A binder for this site had to cover a mostly helical surface where small hydrophobic side chains lay among polar and charged ones, without burying polar groups that had no partner. The target was a DUF7673 domain-containing protein from Pseudomonas, and the binder was a nanobody. All structures and effects here came from computation, and none was confirmed by experiment.

Target sequence: MKATLDPDTQHALELLLTTAQYDTEQGRVAASFLLSWWNDIDPPRFALTDVWVLNQELAQACAQLFSWLAVHHVPPDLLGFRVPFEALASAWRDRV

Starting nanobody: EVQLVESGGGLVQAGGSLRLSCVASGIISDGPLMAWYRQPPGNERDWVATILGRNTNYADSVKGRFTVSRDNAKNTLYLQMNSLEPEDTATYYCWDLDHQIWGQGTLVTVSS

Numbering runs sequentially along each chain, not by an antibody scheme, and every substitution is in the binder.

With N55I and D98E in place, the binder appeared to underperform the working design, which was still the starting sequence. In CDR2, N55 had hydrogen-bonded to target D23, whereas isoleucine lay against target R95. In CDR3, D98 had packed and hydrogen-bonded with target Q21, which the longer glutamate only grazed. Either lost bond could have mattered.

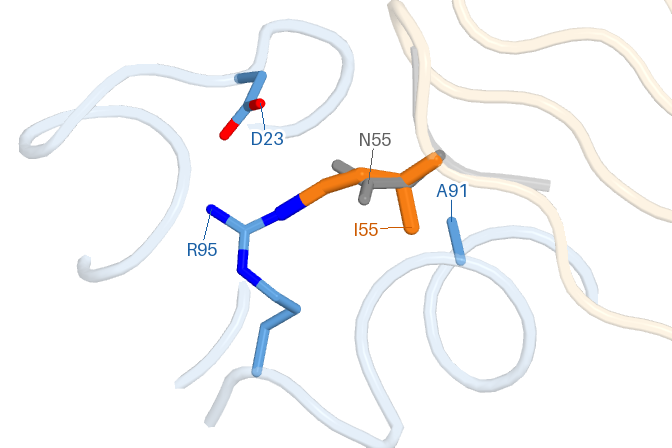
N55I near target D23, A91 and R95, with the old side chain gray, the new one orange and target residues blue. Each close-up shows one of several predicted models, with close polar atoms joined by dashes; the text counts only contacts that most of the models share.

The L97T variant was expected to bind less avidly than the working design. This CDR3 position still touched target Q21 and P84, but binder T50 lost its hydrogen bond to target S90, and binder W95 lost contact with target A87. The smaller side chain may have let the interface shift.

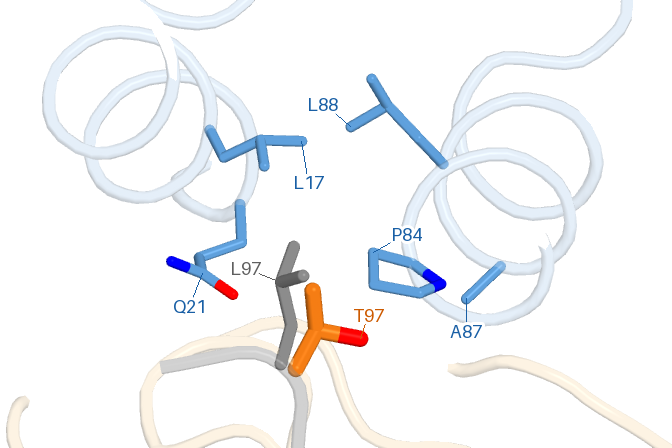
L97T among target L17, Q21, P84, A87 and L88.

For P32A, N55Y and L97Q together, the predicted verdict was a large loss. P32 in CDR1 had only brushed target Q21 and Y22, while N55 and L97 had made firmer contacts. The variant could not be placed reliably on the target, so no single cause emerged.

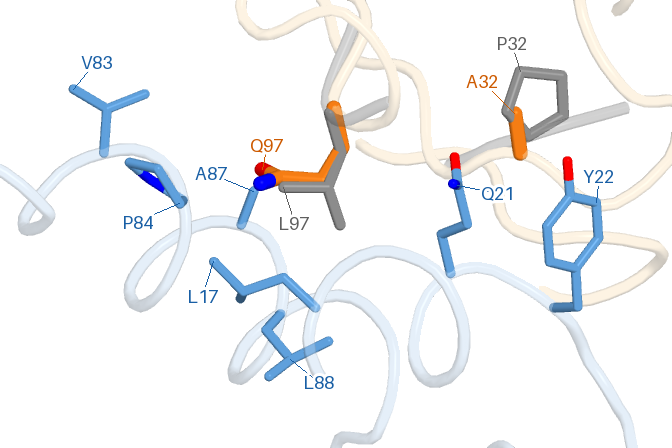
L97Q and P32A overlaid on the earlier pose, near target Q21, Y22 and P84.

Combining S29A, N55I and L97T sharply weakened predicted binding and left the pose uncertain. S29 in CDR1 had hardly touched target Y22, so I would first suspect losing the N55 bond to target D23 on top of the already costly L97T.

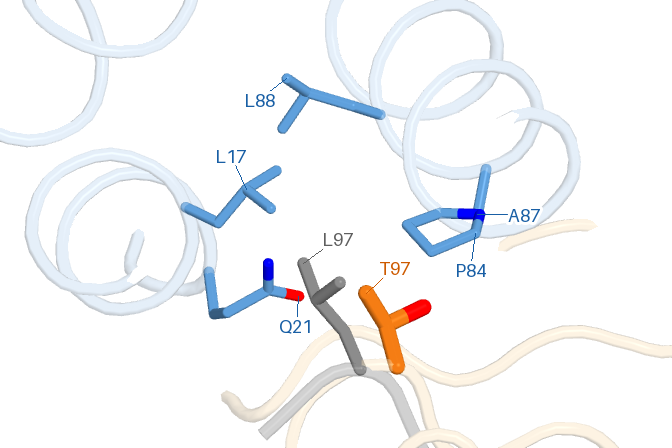
L97T beside target Q21, P84 and A87.

A variant carrying S29T, L33V and D98N performed about like the working design in the prediction and was not kept. T29 gained a hydrogen bond to target Y22, while N98 held target Q21 through a backbone hydrogen bond. In CDR1, V33 retained leucine's packing on target Q21, A87 and A91 but no longer reached L88. Small gains and losses may have cancelled.

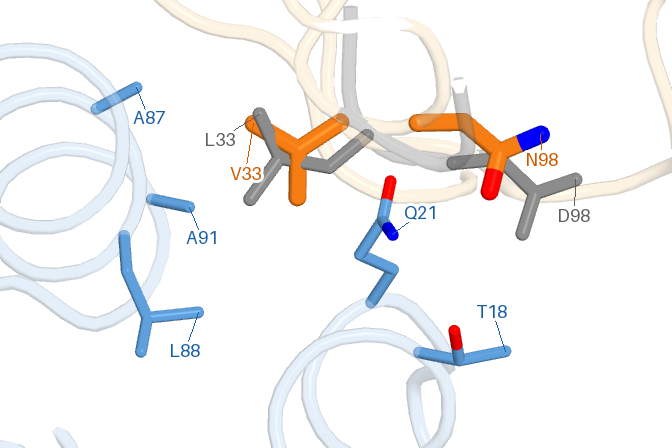
L33V and D98N near target T18, Q21, A87, L88 and A91.

With L33Q alone, the binder appeared to fall far behind the working design and had no dependable pose. Leucine had covered target A87, L88 and A91, a nonpolar patch where an amide would probably give up water without finding replacement partners.

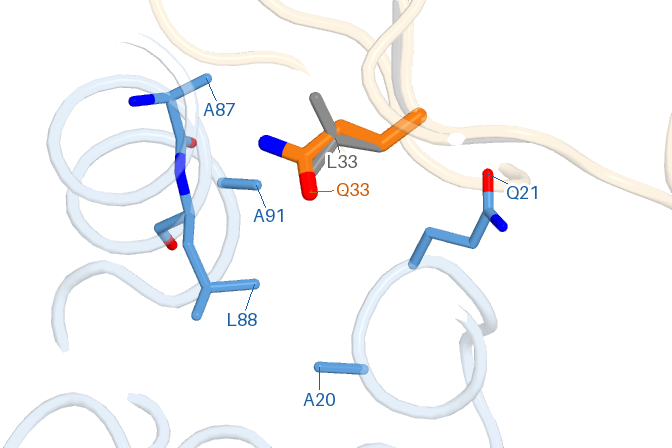
L33Q overlaid on the earlier pose, facing target Q21, A87, L88 and A91.

The binder with L33S, Y58H and D98R was expected to bind far less avidly, and its placement was unresolved. Serine removed most of the hydrophobic bulk at 33, and arginine reversed the charge beside target Q21. Y58 in CDR2 had made only glancing contact with target R93. The first change seemed the likeliest culprit, though it was not isolated.

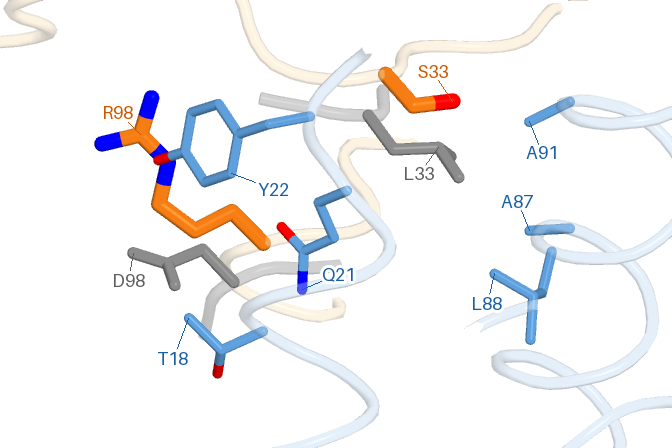
L33S and D98R near target Q21, A87, L88 and A91.

For N55I by itself, the computed verdict was a loss. The hydrogen bond to target D23 again gave way to packing on target R95, apparently a poor trade in this background.

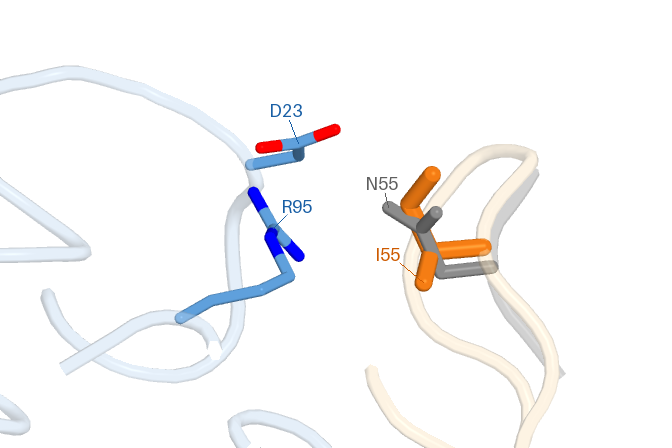
N55I with target D23 and R95.

L52Y with D98L greatly weakened modelled binding, and no trustworthy complex formed. L52 in CDR2 had nestled among target Q21, Y22, A91 and W92, where a rigid ring might not fit. Leucine at 98 also lacked a polar side chain for target Q21.

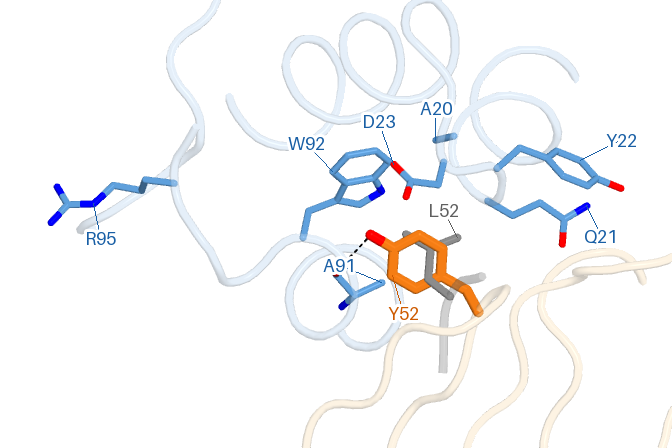
L52Y among target Q21, Y22, A91 and W92.

The variant with D30L and D98E outperformed the working design in the prediction and replaced it. Position 30 in CDR1 had no persistent target contact before or after. E98 held target Q21 through both a side-chain and a backbone hydrogen bond. Elsewhere, binder N55 now bonded to the backbone of target A91, while binder L52 lost contact with target Y22 and W92. Glutamate's reach may have helped, but it had also appeared in a losing variant, so the credit belonged to the pair.

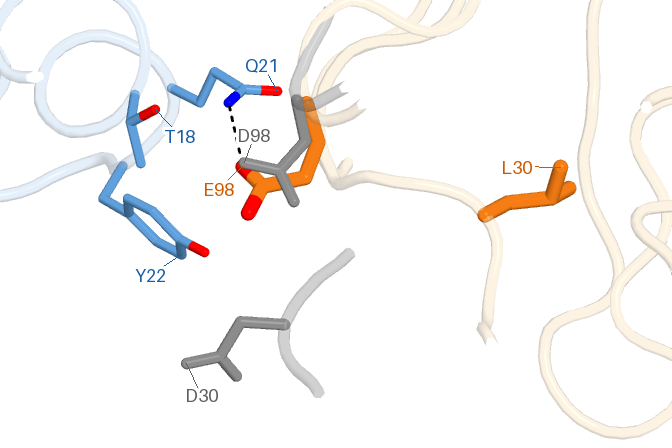
D98E and D30L with target T18, Q21 and Y22.

With N55L and N57W added, the binder appeared far weaker than the new working design and could not be positioned with confidence. These CDR2 asparagines had hydrogen-bonded to the backbone of target A91 and S90, respectively. Hydrophobic replacements probably forfeited those bonds, and tryptophan may have crowded the site.

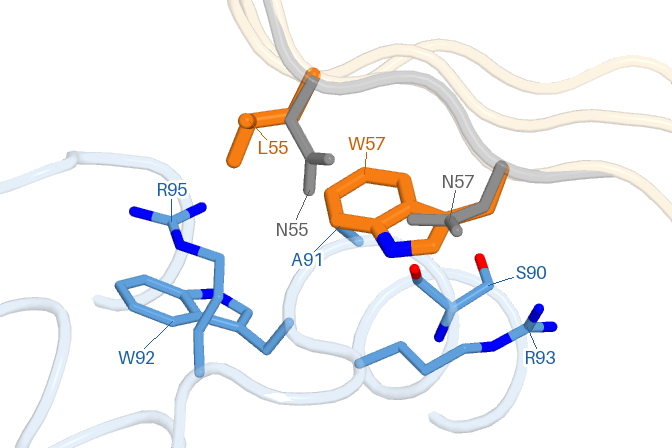
N57W and N55L overlaid on the earlier pose, near target S90, A91 and R93.

The L33N variant was expected to bind much less avidly, again without a reliable pose. Asparagine is close to leucine in size, which suggested that polarity was the problem against target A87, L88 and A91.

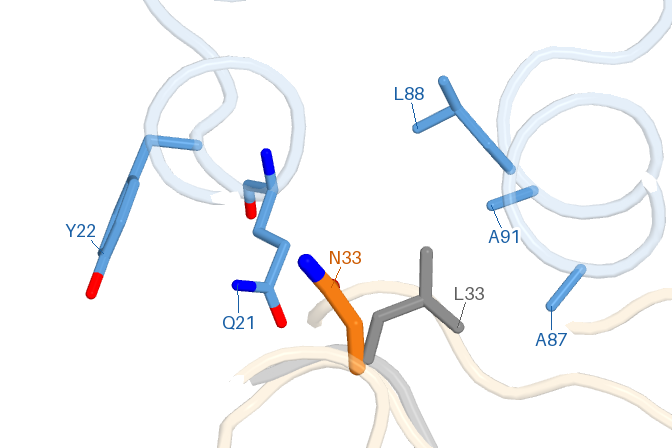
L33N overlaid on the earlier pose, beside target Q21, A87, L88 and A91.

For L52M, the predicted verdict was a gain, and this became the working design. Leucine had been touching target Q21 and A91, and methionine kept both while reaching D23 and W92. Its flexible, unbranched chain probably fitted the recess better. Binder Y58, E98 and Q100 also gained hydrogen bonds to target R93, T18 and E14, respectively, although binder L33 lost its backbone bond to target Q21.

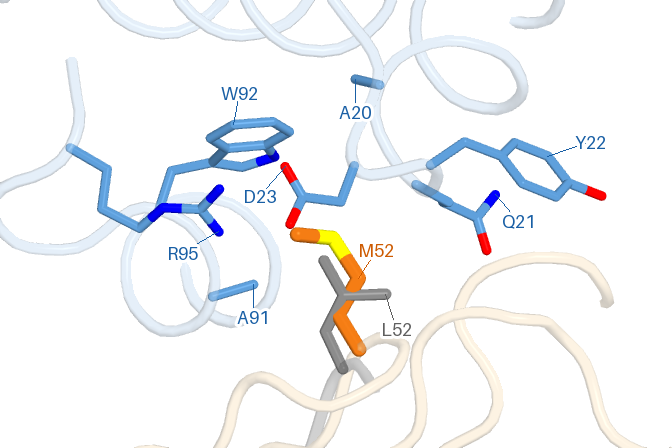
L52M among target Q21, D23, A91 and W92.

L33V, N55K and N57F together severely weakened predicted binding, leaving no credible pose. Valine at 33 had been tolerated in different company, so suspicion fell more on replacing the asparagines that bonded to the target backbone at A91 and S90.

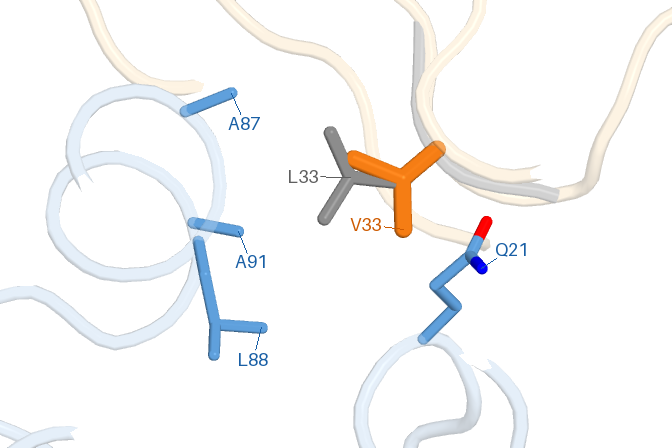
L33V overlaid on the earlier pose, near target Q21, A87, L88 and A91.

The variant with R54E, N55I and L97T outperformed the working design in the model, and all three were carried forward. I55 exchanged the backbone bond to target A91 for packing on target D23 and R95. T97 kept its contacts with target Q21 and P84, and binder T50 gained packing on target S90. Position 54 in CDR2 had no lasting target contact in either form.

N55I and L97T had each hurt the starting design, and the contacts did not explain the reversal. The charge swap at 54 might have suited the target's nearby arginines, or the earlier substitutions might have changed what these positions needed.

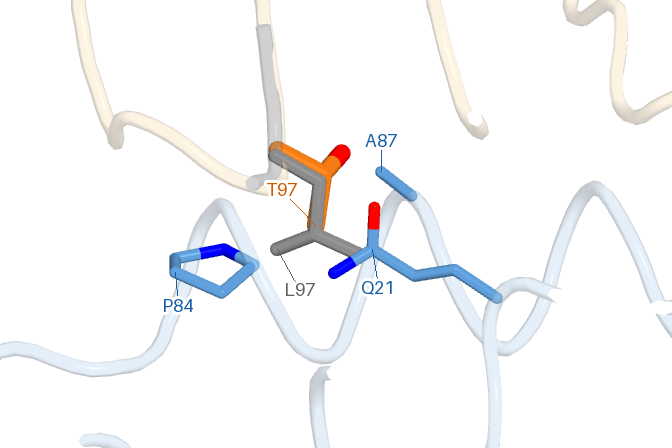
L97T against target Q21, P84 and A87.

With M52V and W95I, the binder appeared to trail the working design badly, and its pose became uncertain. Short, branched valine probably could not span target Q21, D23, A91 and W92 as methionine had. In CDR3, isoleucine removed the broad ring that had covered target V83 and P84.

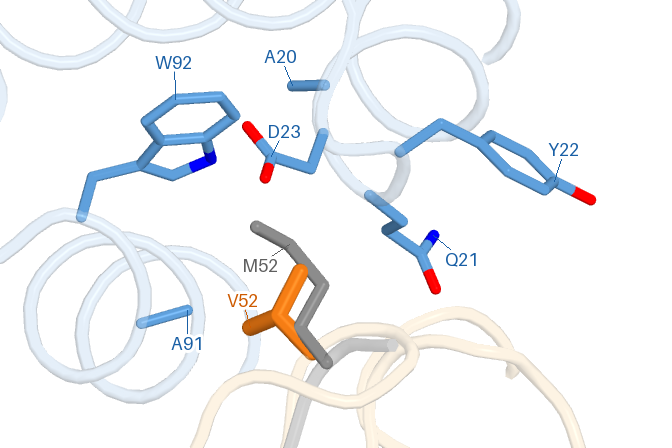
M52V overlaid on the earlier pose, among target Q21, D23, A91 and W92.

The binder with M52G, I55Y and Q100Y was expected to bind far less avidly and found no convincing placement. Glycine deleted the side chain filling the recess at target A91 and W92. The tyrosines added bulk where I55 had met target D23 and R95 and where Q100 had met target P84. Their separate effects remained unknown.

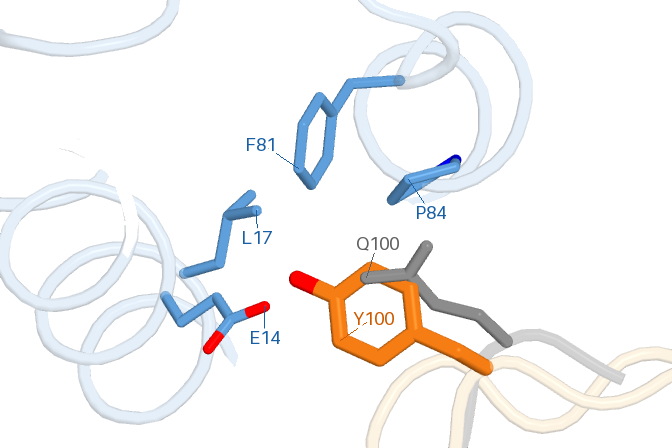
Q100Y near target E14, L17, F81 and P84.

The best design overall carried D30L, L52M, R54E, N55I, L97T and D98E. It was predicted to bind far better than the start, with a confidently modelled interface.

Final nanobody: EVQLVESGGGLVQAGGSLRLSCVASGIISLGPLMAWYRQPPGNERDWVATIMGEITNYADSVKGRFTVSRDNAKNTLYLQMNSLEPEDTATYYCWDTEHQIWGQGTLVTVSS

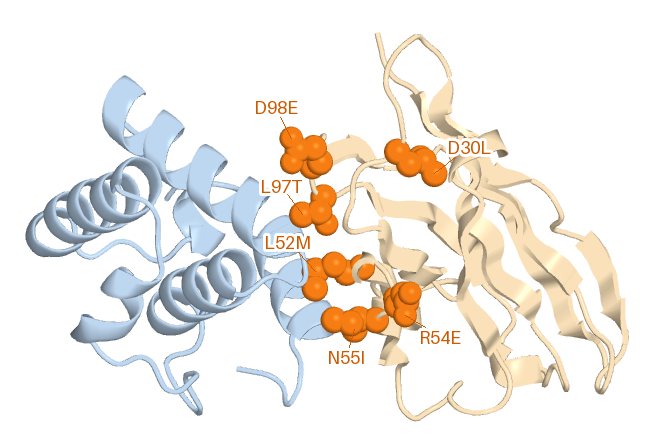
The final complex, with the target pale blue, the binder pale orange and side chains that differ from the start as orange spheres.

For this target, the predictions favored a hydrophobic center with polar contacts around it. Binder position 33 needed an aliphatic side chain, with leucine covering target A87, L88 and A91, and position 52 did best with methionine reaching target W92. Around these, the best design used E98 to hydrogen-bond with target T18 and Q21, and T50 and N57 to hold the target around S90. W95 and framework W102 covered target V83, while framework Y37 and W47 met target E86 and R93, though none of these was tested alone. I55 and T97 were favored only together with E54 in the improved background.

The predictions argued most clearly against polar residues at 33. Small or aromatic residues at 52 and aromatics at 55 or 57 also looked worth avoiding, although they appeared only in variants with several substitutions.